# Side-chain choices for an antibody against pullulanase

The surface this antibody covers on pullulanase from Paenibacillaceae includes a strand near the start of the target sequence, a helical region near its end, and several loops. The structures and binding effects described here are model predictions, not experimental findings.

Target sequence, possibly a single domain: MFTITEFEVNKIKDPFGIVIGDRYEFRLDLDIEEDDELYTESGVYVRVIFRVDGEESSVVKYELHERGSGNYLDFDLEEEEEQFIESFCKENFSKWNQ

Starting antibody Fv: VH: EVQLVESGGGLIQPGGSLRLSCVVSGFPVGATSMSWIRQAPGKGLEWVSVIITDSNILYADSVKGRFTISRDSSQNTLYLQMNSLRAEDTAVYYCARGYVSLYAWGQGTLVTVSS VL: DIQMTQSPSPLSASVGDRVTITCQASQDVKNRLNWYQQKPGKAPKLLIHDASYLAAGVPSRFSGSGSGTDFTFTISSLQPEDIATYYCQQGRKSPITFGGGTKVEIK

Predicted structure:
């Protein structure tokens, strides 16, 4: 299981009011062991789109990217890893609103 | 427009305490990982502390047990409480956005620890 | 902790010269190496992240290369405004650590 070494969250603007609830964009920089299949020499960050509608919240999508280049990585997270990301977003999205 | 402005530096005797402030504008202080870095006069850069999240905080060995990093979202301010100050803590203290890469820096505040 | 050693320090060069600064890590830091510029009396500024990627707004005369333990920072044609101290910094392993700096002066 990876850990998060730094993060950033931003609230996504919806100027046309199309989306119900709020959307947040996270960047999560990961620390991944060399023997993990997610490992890259340059490192990996995850871009997460996280929605909040009242008491409900969930990950809408996530993308893995290579640090530095920003290139998209076509990898899937395991269910345990997805739950870790979702829990992180649930704990931290409100930091934008404070 | 992102700005970080440090304050609270000054002249203090060994064993004294100071609290540094870093007022952040352009983003909420809690929405990113934040670090303190210091630079002794005429010397290089030394990382001091990071608040990655409110539950994940790291300190340099040289300051553990003496310094405390914190932040106050209502004032959009990052703090460094420095206790039991020593002459070797004399430095310009910078706050910075990030940790593994330090994307934005304040202009620094000078702390001088001298008899 | 990973120790970072920079050379040369200091460095004097003429306007228009190619300037090269090296940084050596005591352990493998992969590509997780950053370069900062600190002009006299100012805060450091990130120039290069992850060994070779220019930060936004940084002039193309600056470049970086290397991986593992050996890294190079290059100014292709030194300009008067490049008078500064340059620092490498590894972000591979906590705690993050900086090189000792290389002061670049104009002859």
């Amino acid at each position: 299981m990876f850990t998060i070494t730094e993060f950033e969250v931003n609230k996504i603007k919806d100027p046309f009011g199309i989306v119900i609830g709020d959307r947040y964009e996270f960047r999560l920089d990961l620390d991944i062991e060399e023997d993990d299949e997610l490992y890259t020499e340059s490192g990996v960050y995850v871009r997460v789109i996280f929605r909040v509608d009242g008491e409900e919240s969930s990950v809408v999508k996530y993308e893995l990217h290579e640090r530095g280049s920003g290139n998209y990585l076509d990898f899937d997270l395991e269910e345990e890893e997805e739950q870790f990301i979702e829990s992180f977003c649930k704990e931290n999205f409100s930091k934008w609103n404070q | 427009e992102v700005q970080l402005v440090e304050s609270g530096g000054g002249l203090i005797q060994p064993g004294g305490s100071l609290r540094l402030s870093c007022v952040v504008s352009g983003f909420p202080v809690g929405a990113t990982s934040m670090s303190w870095i210091r630079q002794a006069p005429g010397k290089g850069l030394e990382w001091v502390s990071v608040i990655i999240t409110d539950s994940n905080i790291l300190y340099a060995d040289s300051v553990k047990g003496r310094f405390t990093i914190s932040r106050d979202s209502s004032q959009n301010t990052l703090y460094l409480q420095m206790n039991s100050l020593r002459a070797e803590d004399t430095a310009v203290y910078y706050c910075a956005r990030g940790y593994v890469s330090l994307y934005a820096w304040g202009q620094g505040t000078l702390v001088t620890v001298s008899s | 902790d990973i120790q970072m050693t920079q050379s040369p320090s200091p460095l004097s060069a003429s306007v228009g010269d190619r300037v090269t600064i090296t940084c050596q890590a005591s352990q493998d830091v992969k590509n997780r190496l950053n370069w900062y510029q600190q002009k006299p009396g100012k805060a450091p500024k990130l120039l290069i992240h992850d060994a070779s990627y220019l930060a936004a707004g940084v002039p193309s005369r600056f470049s970086g290369s290397g991986s593992g333990t050996d890294f190079t920072f290059t100014i292709s044609s030194l300009q008067p405004e490049d008078i500064a101290t340059y620092y490498c910094q590894q972000g591979r392993k906590s705690p993050i650590t900086f090189g000792g700096g290389t002061k670049v002066e104009i002859k």

Numbering runs sequentially along each chain, without a standard antibody scheme. Antibody residues are marked heavy or light, and each variant is built on and compared with the working design, the best so far.

## Heavy R to I at position 97; light R to K at 32 and Y to H at 53

Problem: What do these swaps do to the strength of the complex?

Solution: They greatly weaken it in the prediction. Beforehand, heavy R97 forms a salt bridge with target E8, light R32 hydrogen-bonds to the backbone of target S42, and light Y53 rests against target G68 and S69. The variant has no reliable placement. Isoleucine cannot form a salt bridge, but any of the swaps could be responsible.

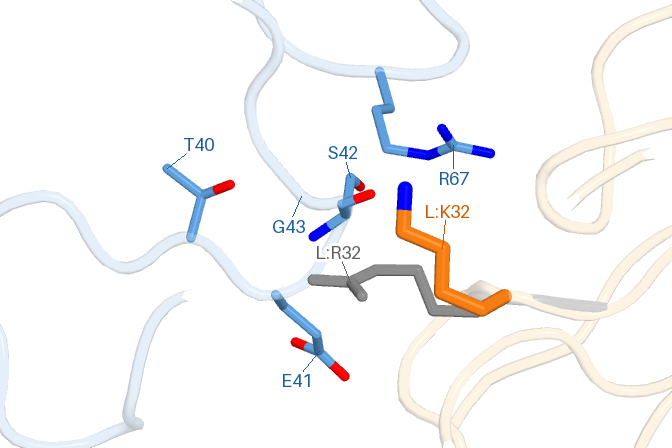
Light R to K at position 32, overlaid on the earlier pose near target S42 and R67, with the old side chain gray, the new orange and the target blue. Throughout, dashed lines are the polar contacts of just the one model drawn; only those that persist from model to model count as bonds in the text.

## Heavy S to T at position 33

Problem: Would this variant bind better or worse than the working design?

Solution: Better, the model predicts, so it is carried forward. In CDR-H1, threonine touches target E6 and hydrogen-bonds to the backbone of target F7, just as serine does. These unchanged contacts leave the gain unexplained, although threonine's branching may favor a strand-like shape.

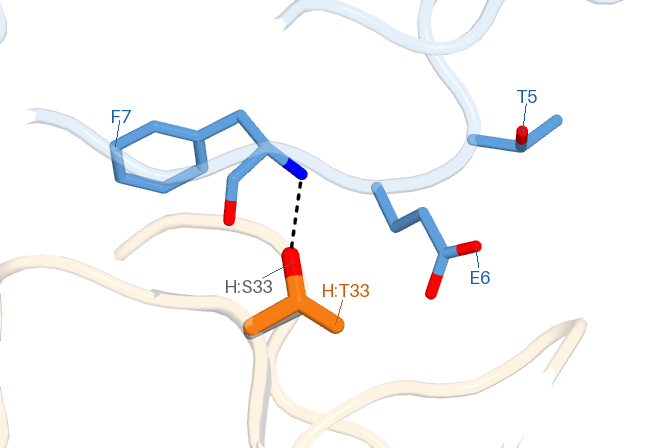
Heavy S to T at position 33, beside target T5, E6 and F7.

## Light D to R at position 50

Problem: Does this swap bring about stronger binding?

Solution: No, predicted binding weakens sharply. Light D50, in CDR-L2, makes a salt bridge with target R67 and a hydrogen bond to the backbone of target G68. With arginine, the model cannot settle on a pose, plausibly because a bulky positive group now faces another positive charge.

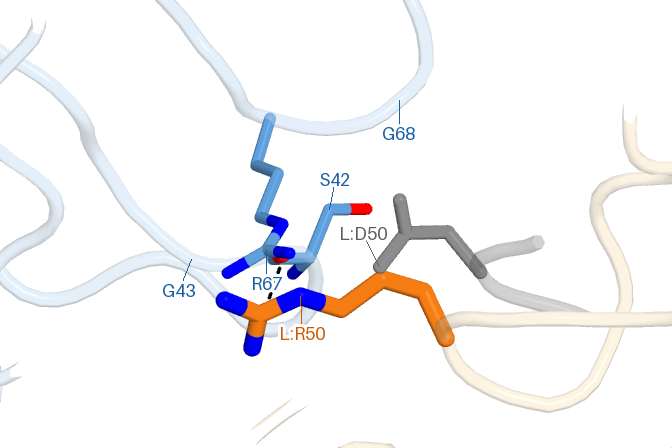
Light D to R at position 50, near target R67 and G68.

## Light V to I at position 29 and R to K at 92

Problem: What is this pair likely to do to binding?

Solution: Likely nothing notable, and the working design stays. Neither valine nor isoleucine at light 29 steadily contacts the target. Light R92, in CDR-L3, pairs with target D31, while lysine finds no lasting partner, suggesting that this salt bridge contributes little.

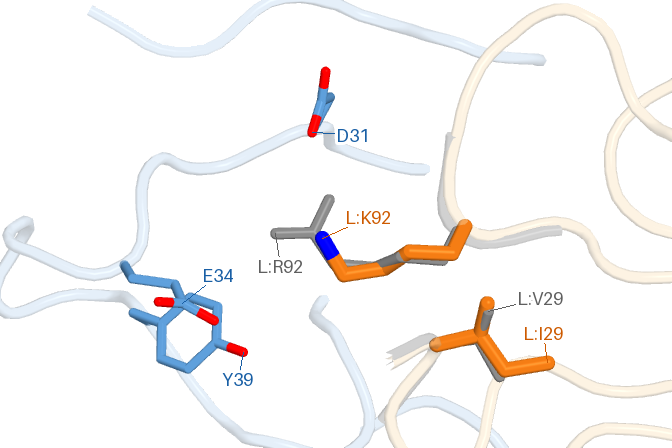
Light R to K at position 92 and V to I at 29, with target D31, E34 and Y39.

## Heavy V to S at position 100; light K to R at 30

Problem: What happens to the strength of the complex?

Solution: It is predicted to fall. Serine keeps valine's backbone hydrogen bond to target E6 but trades side-chain packing for another hydrogen bond. Light R30 preserves lysine's contacts with target E34 and E41 and adds a hydrogen bond to target Y39. Meanwhile, light D50 stops nestling against target R67. Lost packing may outweigh the new bonds, though neither swap is isolated.

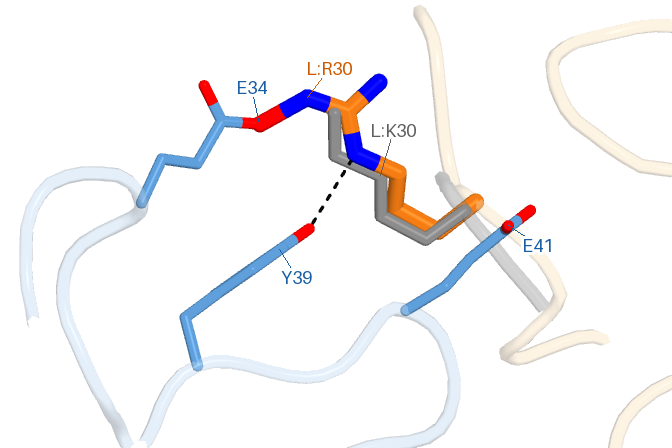
Light K to R at position 30, with target E34, Y39 and E41.

## Heavy A to V at position 31 and T to L at 53

Problem: Would this variant bind better or worse?

Solution: Far worse, by prediction. Heavy A31 bonds backbone to backbone with target V9 and touches target W96, while heavy T53 lies against target F7 and F88. No dependable pose emerges afterward. Both replacements are larger, so either could crowd this aromatic patch.

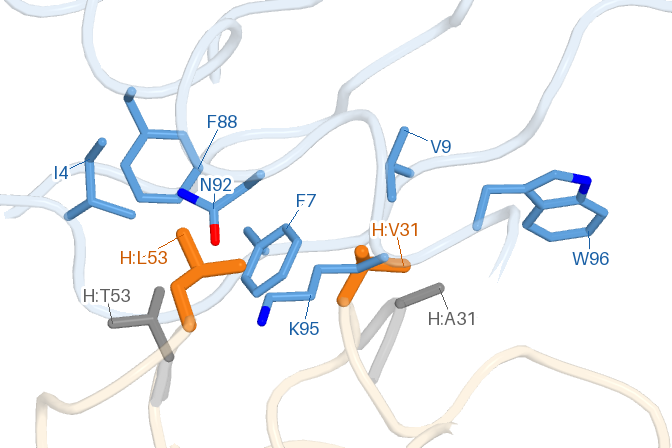
Heavy A to V at position 31 and T to L at 53, overlaid on the earlier pose near target F7, V9, F88 and W96.

## Heavy Y to N at position 99; light N to K at 31

Problem: Do these swaps bring about stronger binding?

Solution: Yes, stronger binding is predicted, and both join the working design. Heavy N99, in CDR-H3, keeps tyrosine's backbone bond to target E6, settles against that residue and adds a hydrogen bond to the backbone of target T5. Heavy V100 loses its packing with target E6. Light 31 shifts from bonding with target S42 to touching target E41, with a hydrogen bond between their backbones. Either new backbone attachment could explain the gain.

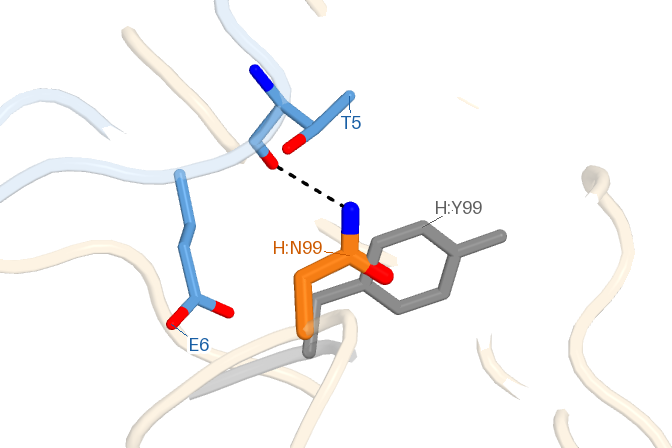
Heavy Y to N at position 99, beside target T5 and E6.

## Heavy T to V at position 53; light K to F at 31 and Y to F at 53

Problem: What are these swaps likely to do to binding?

Solution: Likely diminish it greatly. Heavy V53 and light F53 keep their predecessors' contacts, but light F31 loses the backbone bond to target E41. Light R32 also lets go of target S42, and light D50 loses its bond to target G68. Every swap removes a polar group, and together they seem to loosen the hold on these loops.

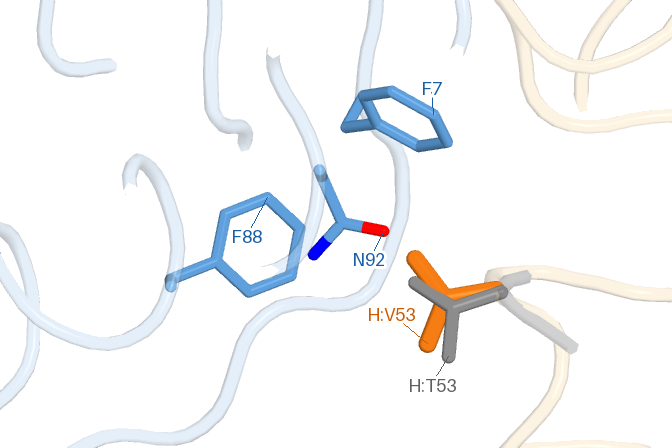
Heavy T to V at position 53, near target F7, F88 and N92.

## Heavy I to F at position 52; light R to G at 92

Problem: What does this pair do to the strength of the complex?

Solution: It weakens the modelled complex severely, leaving no trustworthy pose. Beforehand, heavy I52 in CDR-H2 sits against target T5, whereas light R92 only grazes target Y39. An ill-fitting ring at heavy 52 is a plausible cause, though glycine could also unsettle its loop.

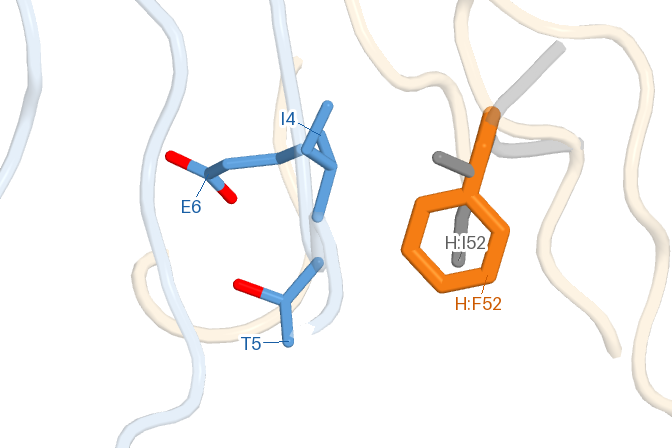
Heavy I to F at position 52, overlaid on the earlier pose near target I4, T5 and E6.

## Heavy I to N at position 52 and S to Y at 101

Problem: Would this variant bind better or worse?

Solution: Much worse, according to the model, which cannot place it reliably. Asparagine replaces a nonpolar contact with target T5 by a polar group. Tyrosine adds bulk where serine hydrogen-bonds to target R67. Either could spoil the fit.

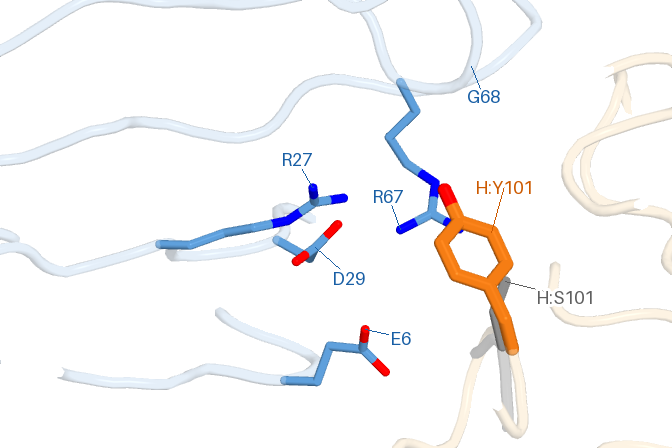
Heavy S to Y at position 101, overlaid on the earlier pose near target E6, R67 and G68.

## Heavy S to G at position 101

Problem: Does this swap bring about stronger binding?

Solution: No; predicted binding roughly matches the working design, which is retained. Glycine gives up the hydrogen bond to target R67 and merely brushes target E6, so that bond appears dispensable.

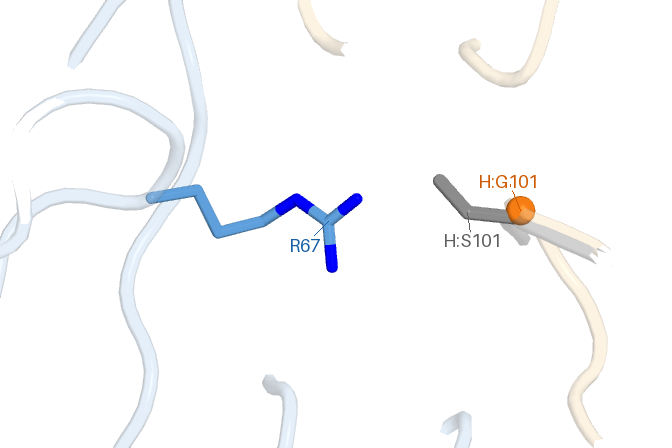
Heavy S to G at position 101, near target R67.

## Heavy S to T at position 101; light D to F at 50 and Y to L at 53

Problem: What is this combination likely to do to binding?

Solution: Likely reduce it sharply. Heavy T101 loses serine's bond to target R67. Light F50 touches target S42 and R67 but forfeits the salt bridge and the bond to target G68. Light L53 reaches target G68 but no longer S69, while light R32 and H49 lose their hold on target S42 and G68, respectively. Since the serine bond seems expendable, the light swaps are likelier causes.

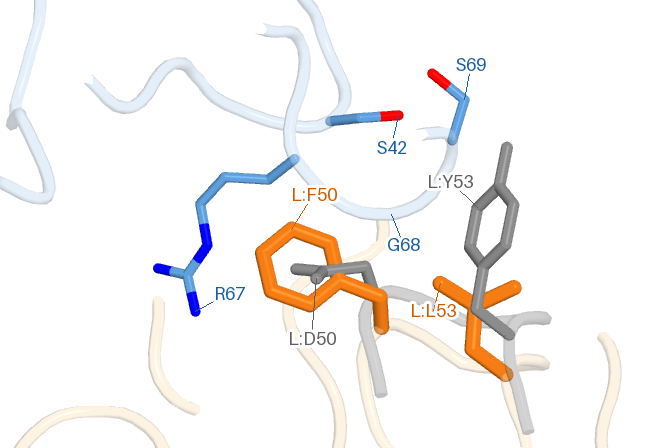
Light D to F at position 50 and Y to L at 53, with target S42, R67, G68 and S69.

## Heavy F to N at position 27; light R to K at 32 and D to F at 50

Problem: What do these swaps do to the strength of the complex?

Solution: They cause a large predicted loss, and the pose becomes uncertain. The variant removes heavy F27's ring from target N10 and W96, alters the side chain bonded to target S42, and deletes the acid facing target R67. Both light swaps appear in earlier losing variants, but neither is tested alone.

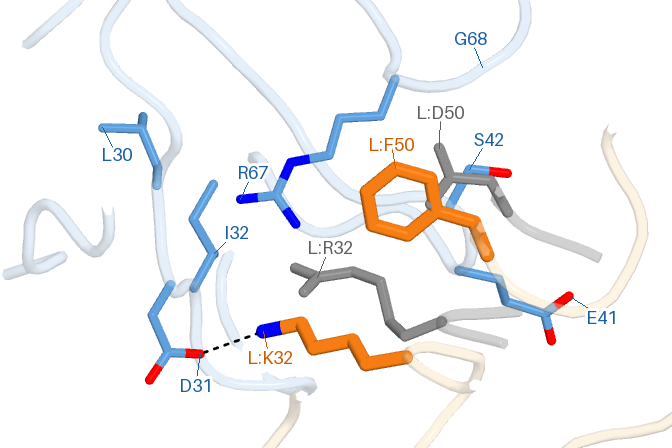
Light D to F at position 50 and R to K at 32, near target E41, S42, R67 and G68.

## Heavy D to E at position 54, V to T at 100 and Y to K at 103

Problem: Would this variant bind better or worse?

Solution: Better, in the prediction, and all three swaps are kept. Heavy K103 forms a salt bridge with target E6, which tyrosine only skims. Heavy E54 preserves the bridge to target K95, while heavy T100 gives up its backbone bond to target E6. Elsewhere, light R32 leans against target R67, and heavy R71 approaches the similarly charged target K95. The new salt bridge may drive the gain, but credit belongs to the group.

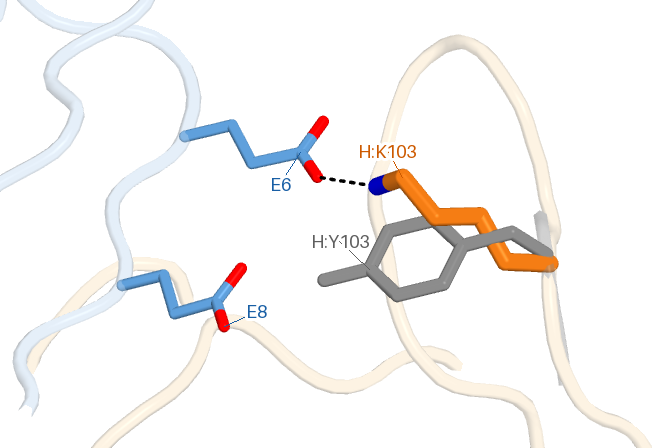
Heavy Y to K at position 103, with target E6 and E8.

## Heavy I to T at position 52

Problem: Does this swap bring about stronger binding?

Solution: No, computed binding drops steeply, with no convincing pose. Threonine is branched like isoleucine, but smaller and polar, so it probably cannot reproduce the contact with target T5. Alongside the phenylalanine and asparagine variants, this suggests that both shape and nonpolar character matter here.

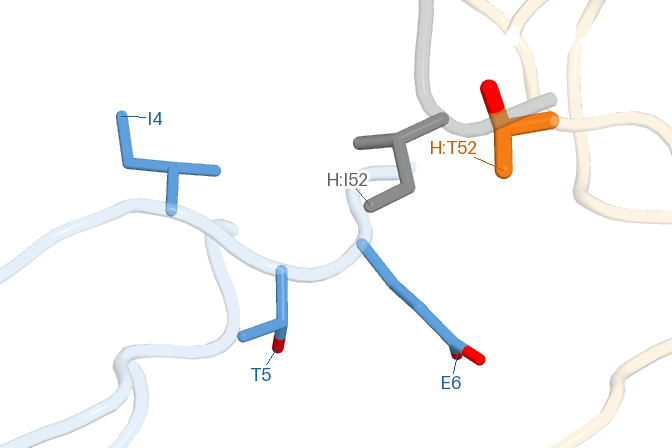
Heavy I to T at position 52, beside target I4, T5 and E6.

## Heavy G to S at position 30 and R to Y at 97; light Y to F at 53

Problem: What are these swaps likely to do to binding?

Solution: Likely diminish it. Heavy S30 touches target K95 more fully than glycine, and light F53 stays against target G68 and S69. Heavy Y97, however, replaces the salt bridge to target E8 with a hydrogen bond. Light R92 also loses a bridge to target E34, which the similarly charged light D28 now approaches. Poorer charge pairing may explain the decline.

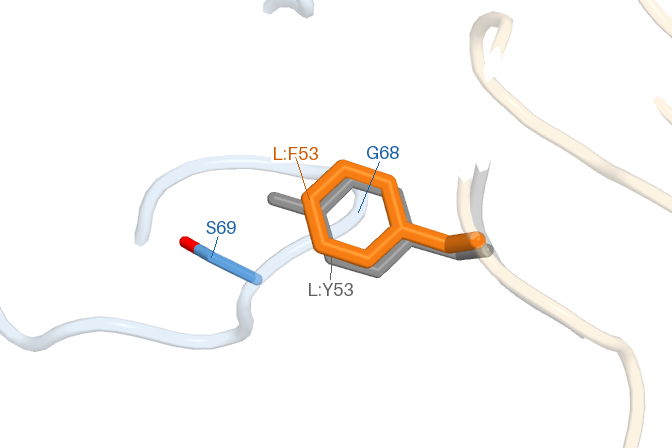
Light Y to F at position 53, with target G68 and S69.

## The final design

The best design overall carries heavy T33, E54, N99, T100 and K103 with light K31. It is predicted to bind far better than the start, with a confidently modelled interface.

Final sequence: VH: EVQLVESGGGLIQPGGSLRLSCVVSGFPVGATTMSWIRQAPGKGLEWVSVIITESNILYADSVKGRFTISRDSSQNTLYLQMNSLRAEDTAVYYCARGNTSLKAWGQGTLVTVSS VL: DIQMTQSPSPLSASVGDRVTITCQASQDVKKRLNWYQQKPGKAPKLLIHDASYLAAGVPSRFSGSGSGTDFTFTISSLQPEDIATYYCQQGRKSPITFGGGTKVEIK

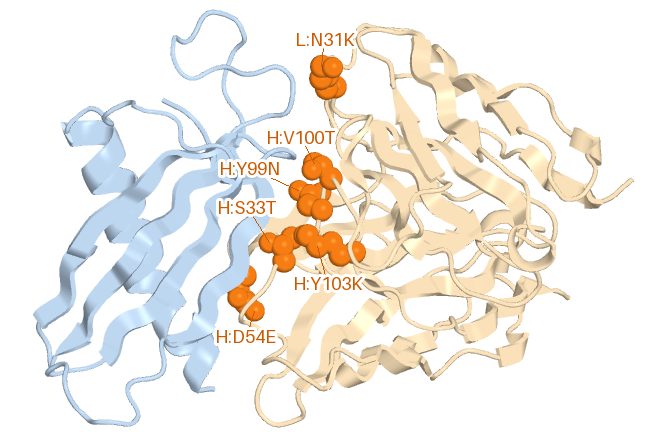
The whole final complex, with the target pale blue, the antibody pale orange and side chains that differ from the start as orange spheres.

## What this target wants from a binder

Along the target strand from T5 to V9, the predictions favor backbone hydrogen bonding from heavy A31, T33 and N99, with nonpolar heavy I52 against target T5. Single swaps support threonine at heavy 33 and isoleucine at heavy 52. Modest side chains at heavy 31 and 53 appear to suit the neighboring aromatic patch.

The predictions also favor complementary charges: heavy K103 and R97 for target E6 and E8, heavy E54 for target K95, light K30 for target E34, and light D50 for target R67. Light K31, R32 and Y53 complete the hold on the loops, although evidence for most of these positions comes from combined swaps.

Heavy 101 tolerates glycine, and light 92 seems to accept lysine. The modelled results argue against replacing heavy I52, removing the acid at light 50, or exchanging polar interface residues for nonpolar ones wholesale.